Scientist: The target is the Veg protein from Clostridiaceae, or possibly one domain of it. The site is mostly strands and adjoining loops, with aromatic and aliphatic side chains among charged ones. The binder is a helical minibinder of 94 residues.

Target sequence: MKSINELELPSNGQTVIIKEIFGKKKIRRTECIVKGIYPNFIVVEHVDSKVRESFMKVDFFTGILKFEKCS

Starting binder: SAIEEVRRLAEEFMEVARRAKAASGAERRRLERELERIAERIMSIVSGGSLEVFLVFLNLDADILEAAEGDGPLFEATNPLYRFSRAQKRRYYQ

A model of the two together, with the target as the first chain:
Amino acid sequence: MKSINELELPSNGQTVIIKEIFGKKKIRRTECIVKGIYPNFIVVEHVDSKVRESFMKVDFFTGILKFEKCS
Amino acid sequence: SAIEEVRRLAEEFMEVARRAKAASGAERRRLERELERIAERIMSIVSGGSLEVFLVFLNLDADILEAAEGDGPLFEATNPLYRFSRAQKRRYYQ
């Protein structure tokens, strides 16, 4: 049995694509650099805009958010 | 300006959160209500502001979450800001 920590979170400094689902056809993919990993959320920096943004870990479990292409 | 006001309110939110972590009883409840009021003001300004104001808010929201981390009720006080950020993103990231 896997826990919340078994959601394969990226490491600090890793570049990832975050897929964010807003609705059936409204999906955003953003290339980000991981800046911090906290118990309930992560902080990333958008590669293009340099804007920092936070995302709740629970949203990755529910599928509203997904990590893509960690390479 | 709207940017300066959002920054000031975010700093106030974080200061009040820090004080609330150390408080209990009636004082803690009062500080929690103050956090709600501050969050409402931030959302009001950002809702009526430009994309630039929204981006400043997005950066500050990360700091707000960090300040409330480790305390369940205070972290819950940040939920409206997080949900608001998702709603506003739908308008700007289409």
């Amino acid at each position: 049995m896997k826990s919340i920590n078994e959601l394969e979170l990226p490491s600090n400094g890793q570049t990832v694509i975050i897929k964010e689902i807003f609705g059936k056809k409204k999906i955003r993919r953003t290339e980000c650099i991981v800046k911090g990993i906290y118990p309930n959320f992560i902080v990333v920096e958008h590669v293009d805009s340099k804007v920092r943004e936070s995302f709740m870990k629970v949203d990755f479990f529910t599928g509203i958010l997904k990590f893509e292409k960690c390479s | 300006s709207a940017i300066e006001e959002v920054r000031r309110l975010a700093e106030e939110f974080m200061e009040v959160a820090r004080r609330a972590k150390a408080a209990s009883g009636a004082e803690r409840r009062r500080l929690e209500r103050e956090l709600e009021r501050i969050a409402e003001r931030i959302m009001s300004i950002v809702s009526g502001g430009s994309l630039e104001v929204f981006l400043v808010f997005l950066n500050l929201d990360a700091d707000i979450l960090e300040a409330a981390e480790g305390d369940g009720p205070l972290f819950e006080a940040t939920n409206p800001l997080y949900r608001f950020s998702r709603a506003q993103k739908r308008r700007y990231y289409q």

How do they meet?

Colleague: All structures and binding outcomes here come from computation, not measurement. The binder's third helix lies along target Tyr38, Phe41, Val43 and Val51 to Glu53. Its fourth reaches target Phe55, Met56 and Asp59, plus Glu20 and Phe22. Each round is compared with the reference, the best design so far.

Scientist: To begin, is A62L with L65I bad news for binding?

Colleague: Yes, predicted binding suffers badly. Binder Ala62 rests on target Val43, and binder Leu65 on target Phe41 and Met56. The variant has no reliable pose. Leucine may crowd a tight spot, or branched isoleucine may fit poorly, but the effects can't be separated.

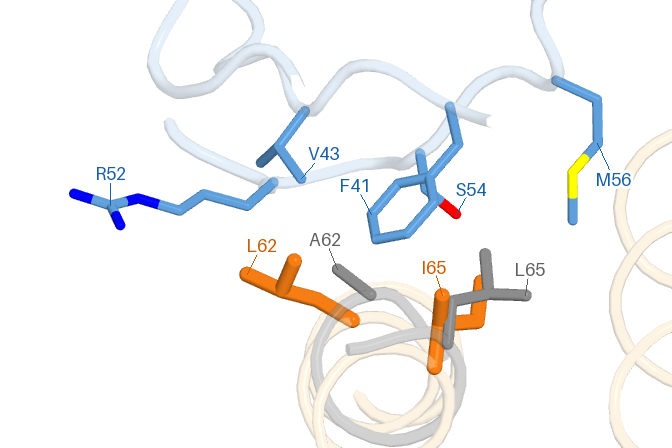
A62L and L65I near target Phe41, Val43 and Met56, with old side chains gray, new ones orange and target residues blue. Only one of the repeated predictions is pictured each time, with dashes for its possible hydrogen bonds; only those that persist from model to model count as bonds in the text.

Scientist: Should the Y82G variant bind worse than the reference?

Colleague: Yes, it is predicted to be worse. Binder Tyr82 packs against target Phe55, Met56 and Asp59, hydrogen bonding to Asp59 and the Met56 backbone. Glycine loses all that, and a new bond from binder Arg90 to the target Phe22 backbone apparently can't compensate.

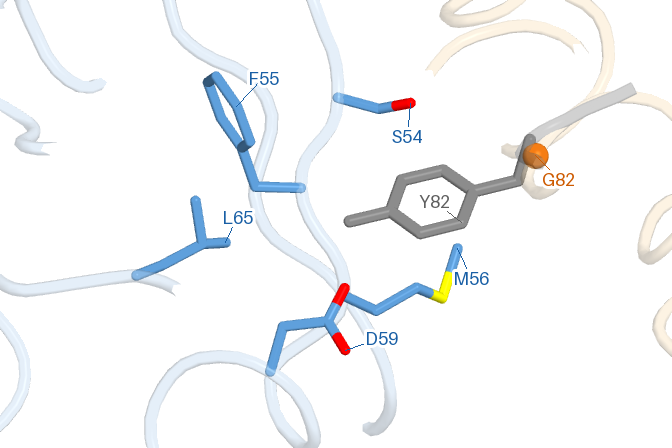
Y82G beside target Phe55, Met56 and Asp59.

Scientist: Is the interaction likely to be reinforced by E66I, E69W and Y93L?

Colleague: No, it is likely left as is. Binder Ile66 gives up a hydrogen bond to target Tyr38 but adds packing on Val43. Binder Trp69 keeps target Phe41 and loses Pro39, while binder Leu93 keeps target Arg28 and adds Phe22. Gains and losses may cancel. The starting design remains the reference.

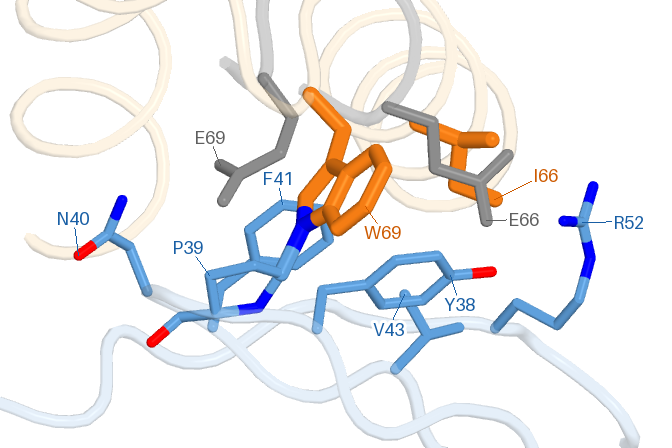
E66I and E69W near target Tyr38, Pro39, Phe41 and Val43.

Scientist: Is R83Q bad news?

Colleague: No, good news: predicted binding rises, and the change is kept. Neither side chain at this fourth-helix position steadily touches the target. Elsewhere, binder Asn59 gains a backbone-to-backbone hydrogen bond with target Arg52, and binder Glu66 gains a salt bridge to Arg52 and packing on target Val43. The benefit seems indirect.

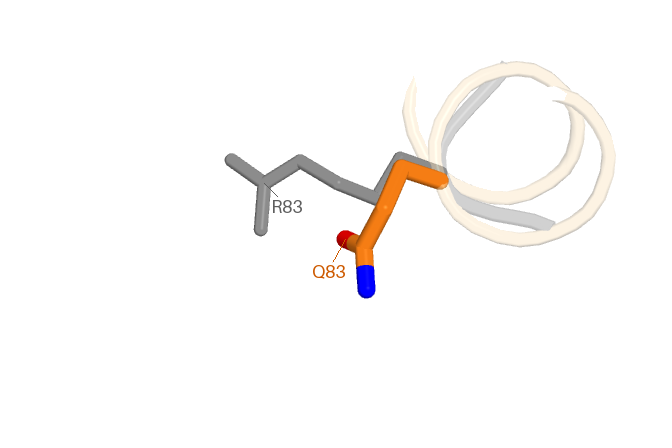
R83Q, with no target residue near enough to draw.

Scientist: Should we expect weaker binding from L65H with F75L?

Colleague: No, it should bind better, so both carry forward. Binder His65 keeps target Phe41 and trades Met56 for Ser54, a plausible neighbor for a polar ring. Binder Leu75 keeps target Asn40 and Phe41 but also leaves Met56. Binder Ala62 now reaches target Glu53. The helices may seat better, though neither change can be credited alone.

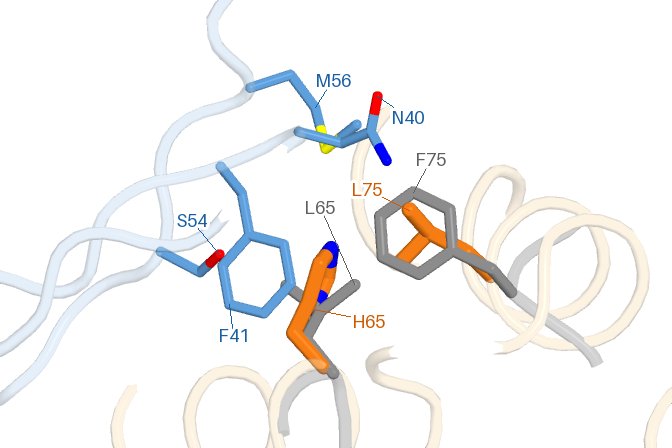
L65H and F75L among target Asn40, Phe41, Ser54 and Met56.

Scientist: Is K89R likely to strengthen the interaction?

Colleague: No, it likely undermines it. Like the lysine, binder Arg89 forms salt bridges with target Glu20 and Glu53, and it adds packing on Phe55. But binder Arg86, a helical turn away, loses its bridge to target Glu20, its bond to the Ile21 backbone and its packing on Phe22. The bulkier charged group probably displaces its neighbor.

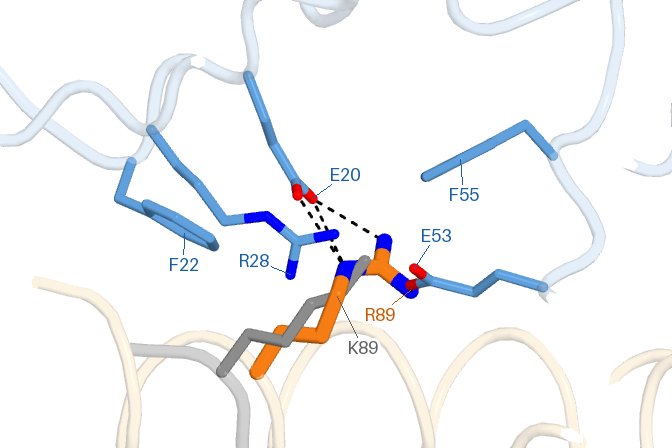
K89R with target Glu20, Phe22, Glu53 and Phe55.

Scientist: Do L58E, N59Q and E66I spell trouble?

Colleague: Yes, predicted binding falls sharply. Binder Leu58 packs against target Val51 and Glu53, whereas glutamate loses that packing and puts like charges together. Binder Gln59 loses the asparagine's hydrogen bonds to the target Arg52 backbone, and binder Ile66 loses the bond to target Tyr38. E66I was tolerated in other company, so suspicion falls more on the other two.

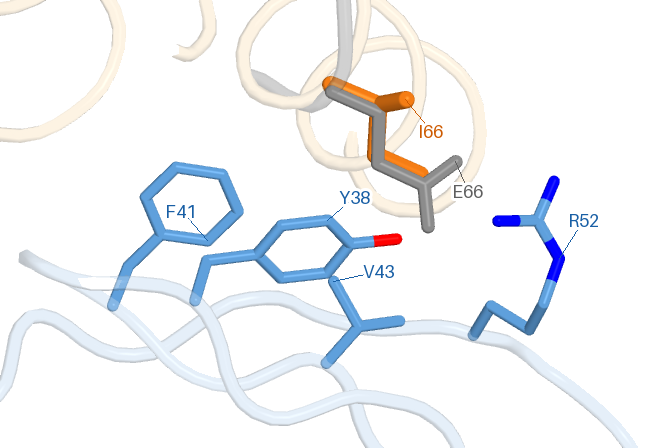
E66I near target Tyr38, Phe41 and Val43.

Scientist: Should L58F bind worse than the reference?

Colleague: Yes, far worse in the prediction, with no dependable pose. Phenylalanine is hydrophobic too, so the space by target Val51 and Glu53 seems to need leucine's size and shape.

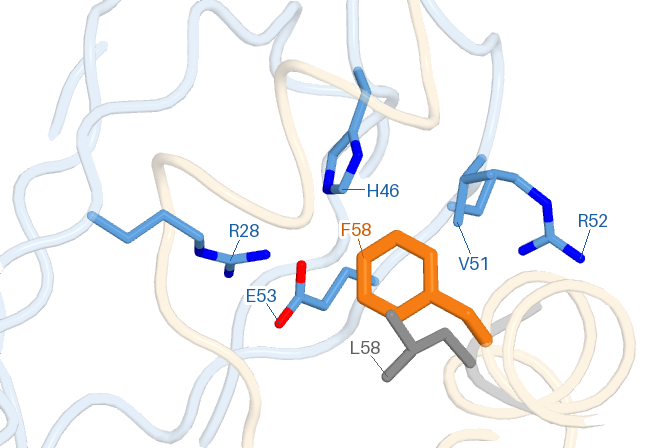
L58F laid onto the earlier design's pose, near target Val51, Arg52 and Glu53.

Scientist: Might A62Q reinforce the interaction?

Colleague: No, it likely undermines it severely. Binder Ala62 sits against target Arg52 and Glu53, and with glutamine no convincing pose emerges. The helix probably lies too close to the strand for a long side chain, which would also fit the earlier leucine result.

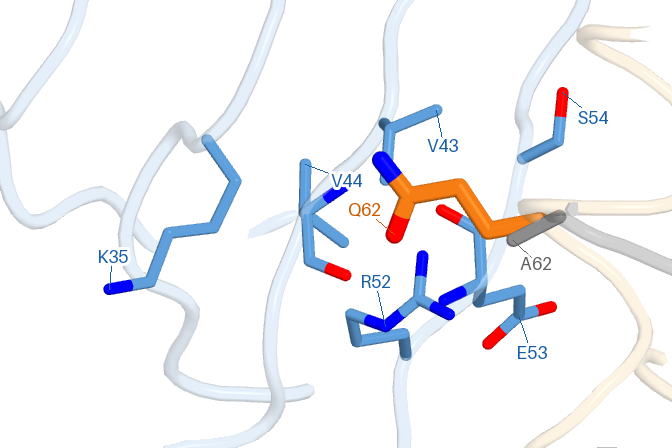
A62Q laid onto the earlier design's pose, by target Val43, Arg52 and Glu53.

Scientist: Are E66M, L75T and R90I bad news?

Colleague: Yes, predicted binding suffers. Binder Met66 still packs on target Tyr38 and Val43 but loses the hydrogen bond. Binder Thr75 lets go of target Asn40 and Phe41. Binder Ile90 keeps target Phe22 and removes a positive charge near Lys26, but any relief seems outweighed by the losses.

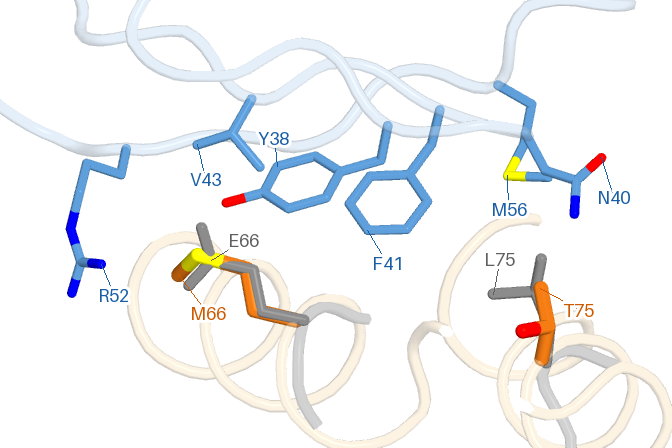
E66M and L75T near target Tyr38, Asn40, Phe41 and Val43.

Scientist: Would L58M, N59Q and Y82W bind worse than the reference?

Colleague: Yes, much worse, as modelled. Binder Met58 keeps leucine's partners. Binder Gln59 keeps the backbone-to-backbone bond with target Arg52 but loses the other bond to that backbone, and the Val51 packing. Binder Trp82 packs broadly, yet loses tyrosine's hydrogen bonds to target Met56 and Asp59, and binder His65 leaves target Ser54. Packing seems a poor substitute for those bonds.

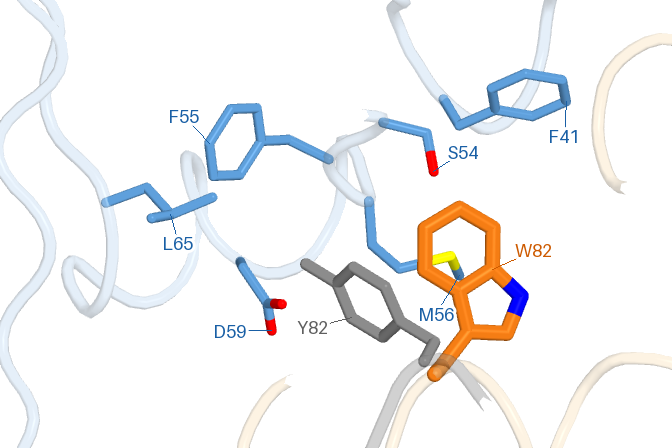
Y82W among target Phe41, Ser54, Phe55, Met56 and Asp59.

Scientist: Are A62Q, D63P and H65Y likely to reinforce the interaction?

Colleague: No, it is likely much weakened, and no trustworthy pose appears. A62Q did that alone, so we learn little about the others. In principle, proline disrupts a helix and removes binder Asp63's salt bridge to target Arg52, while tyrosine needs more room than histidine by target Phe41 and Ser54.

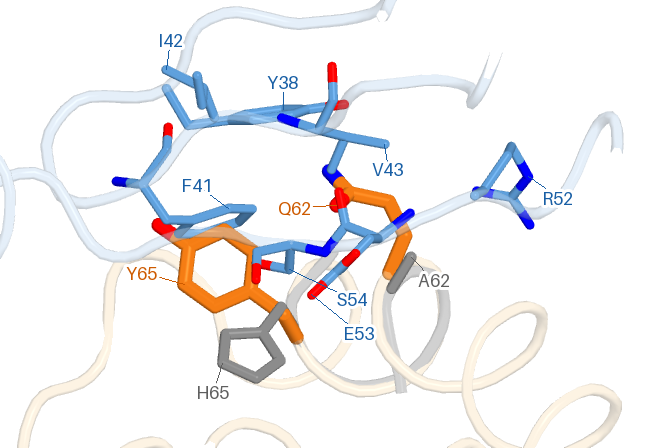
H65Y and A62Q laid onto the earlier design's pose, near target Phe41, Arg52, Glu53 and Ser54.

Scientist: Is E69K with R90Y bad news?

Colleague: Yes, predicted binding drops steeply. In a binder loop, Lys69 reverses the charge and keeps target Tyr38 but loses Phe41. Binder Tyr90 still packs on target Phe22. The whole pose shifts, and these modest contact differences don't explain so large a fall.

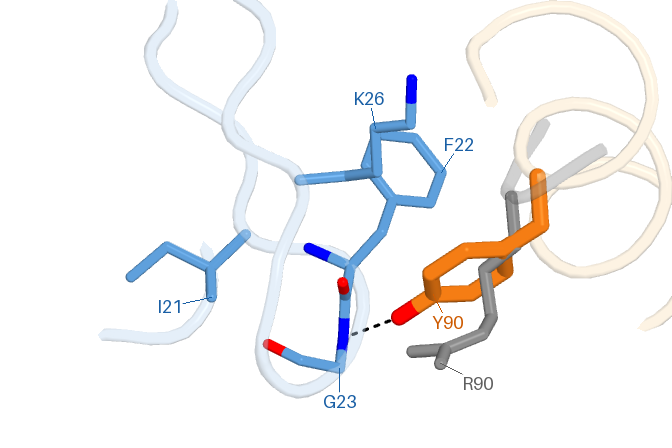
R90Y beside target Phe22 and Lys26.

Scientist: Should a variant with L55M, L60A and G72L bind worse?

Colleague: No, it should bind better, and it becomes the reference. Binder Met55 packs on target Val51 as leucine did, binder position 60 has no steady contact either way, and binder Leu72 only grazes target Asn40. The contacts don't account for the gain, though replacing glycine may steady the fourth helix.

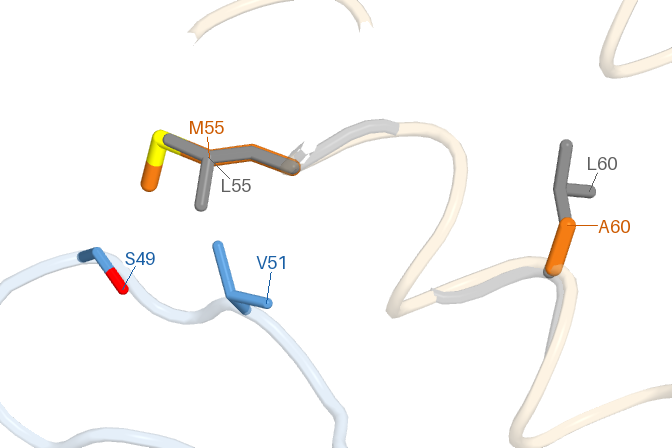
L55M and L60A with target Ser49 and Val51.

Scientist: Is Q94M likely to reinforce the interaction?

Colleague: No, it is likely unchanged. The binder's last residue goes from brushing target Lys26 to packing against it, but a contact at a presumably mobile chain end may be worth little. Gln94 stays.

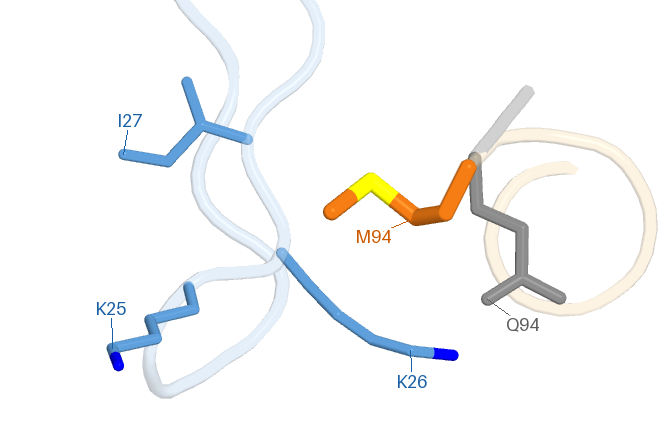
Q94M near target Lys25, Lys26 and Ile27.

Scientist: Does E66A with Y93W hurt?

Colleague: Yes, predicted binding suffers. Binder Glu66 hydrogen bonds to target Tyr38, pairs with Arg52 and packs on Tyr38, Phe41 and Val43, whereas alanine only skims the two rings. Binder Trp93 keeps tyrosine's contact with target Arg28, so the shortened side chain at 66 is the likelier cause.

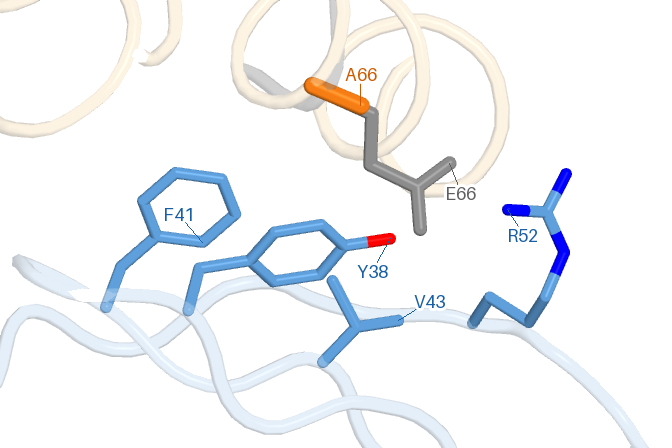
E66A near target Tyr38, Phe41, Val43 and Arg52.

Scientist: Should M55E with P73E bind worse than the reference?

Colleague: No, it should bind about the same, and the reference stands. Binder Glu55 still packs on target Val51, perhaps through its carbon stem, with the charge toward solvent. Binder position 73 makes no steady contact before or after.

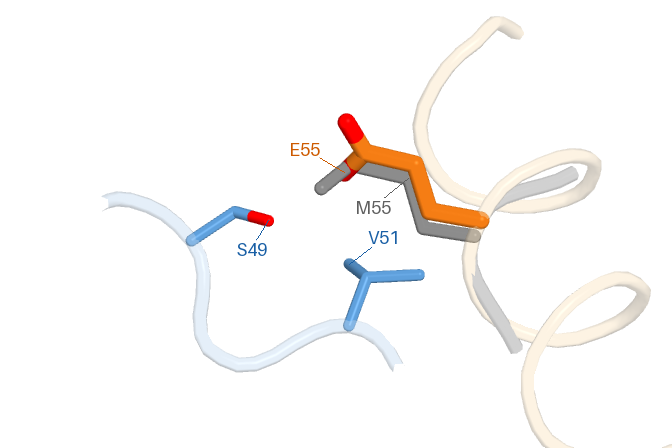
M55E beside target Ser49 and Val51.

Scientist: Are L58E, L75Y and Y82W likely to strengthen the interaction?

Colleague: No, they likely damage it badly, leaving no credible pose. They replace the binder's leucine on target Val51 and Glu53, its leucine on target Asn40 and Phe41, and its tyrosine bonded to target Met56 and Asp59. L58E and Y82W each appeared in earlier heavy losses, but none of the three is isolated.

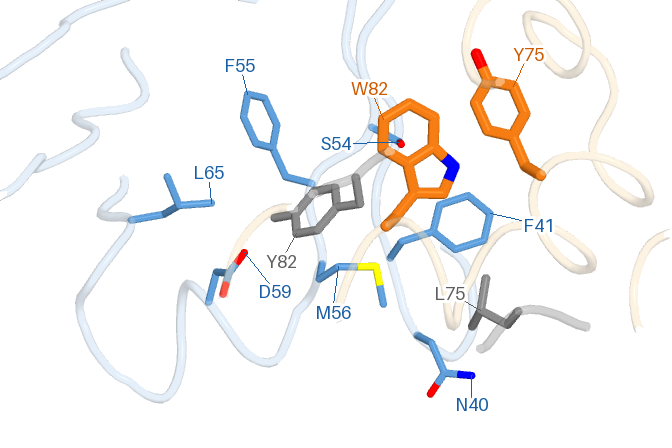
Y82W and L75Y near target Asn40, Phe41, Met56 and Asp59.

Scientist: Which design is best overall?

Colleague: The one carrying L55M, L60A, L65H, G72L, F75L and R83Q. It is predicted to bind far better than the start, with a confidently modelled interface.

Final binder: SAIEEVRRLAEEFMEVARRAKAASGAERRRLERELERIAERIMSIVSGGSLEVFMVFLNADADIHEAAEGDLPLLEATNPLYQFSRAQKRRYYQ

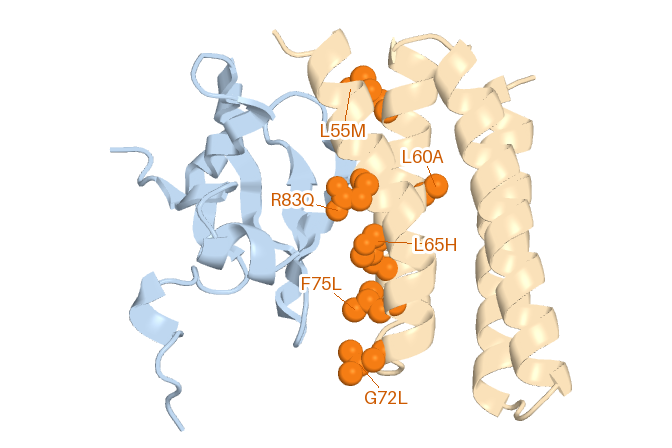
The final complex, with the target pale blue, the binder pale orange and side chains that differ from the start as orange spheres.

Scientist: So what does this target want from a binder?

Colleague: The predictions favor a close fit along target Val51 to Glu53: leucine at binder 58, tiny alanine at 62, and asparagine at 59 bonding to the Arg52 backbone, with binder Asp63 pairing with Arg52's charge. Around target Tyr38 and Phe41, they favor histidine at binder 65 together with leucine at 75, and a side chain at 66 large enough to pack, with glutamate adding polar bonds.

On the fourth helix, they favor binder Tyr82, which both packs and hydrogen bonds at target Met56 and Asp59, and binder Lys89 beside Arg86, sharing target Glu20. Binder positions 55, 73, 93 and 94 look more forgiving.

The clearest things to avoid are an aromatic ring at binder 58, a long side chain at 62, glycine at 82 and arginine at 89. Glutamate at 58, glutamine at 59, tryptophan at 82 and the pairing of E69K with R90Y also look risky, though that evidence comes only from combined changes.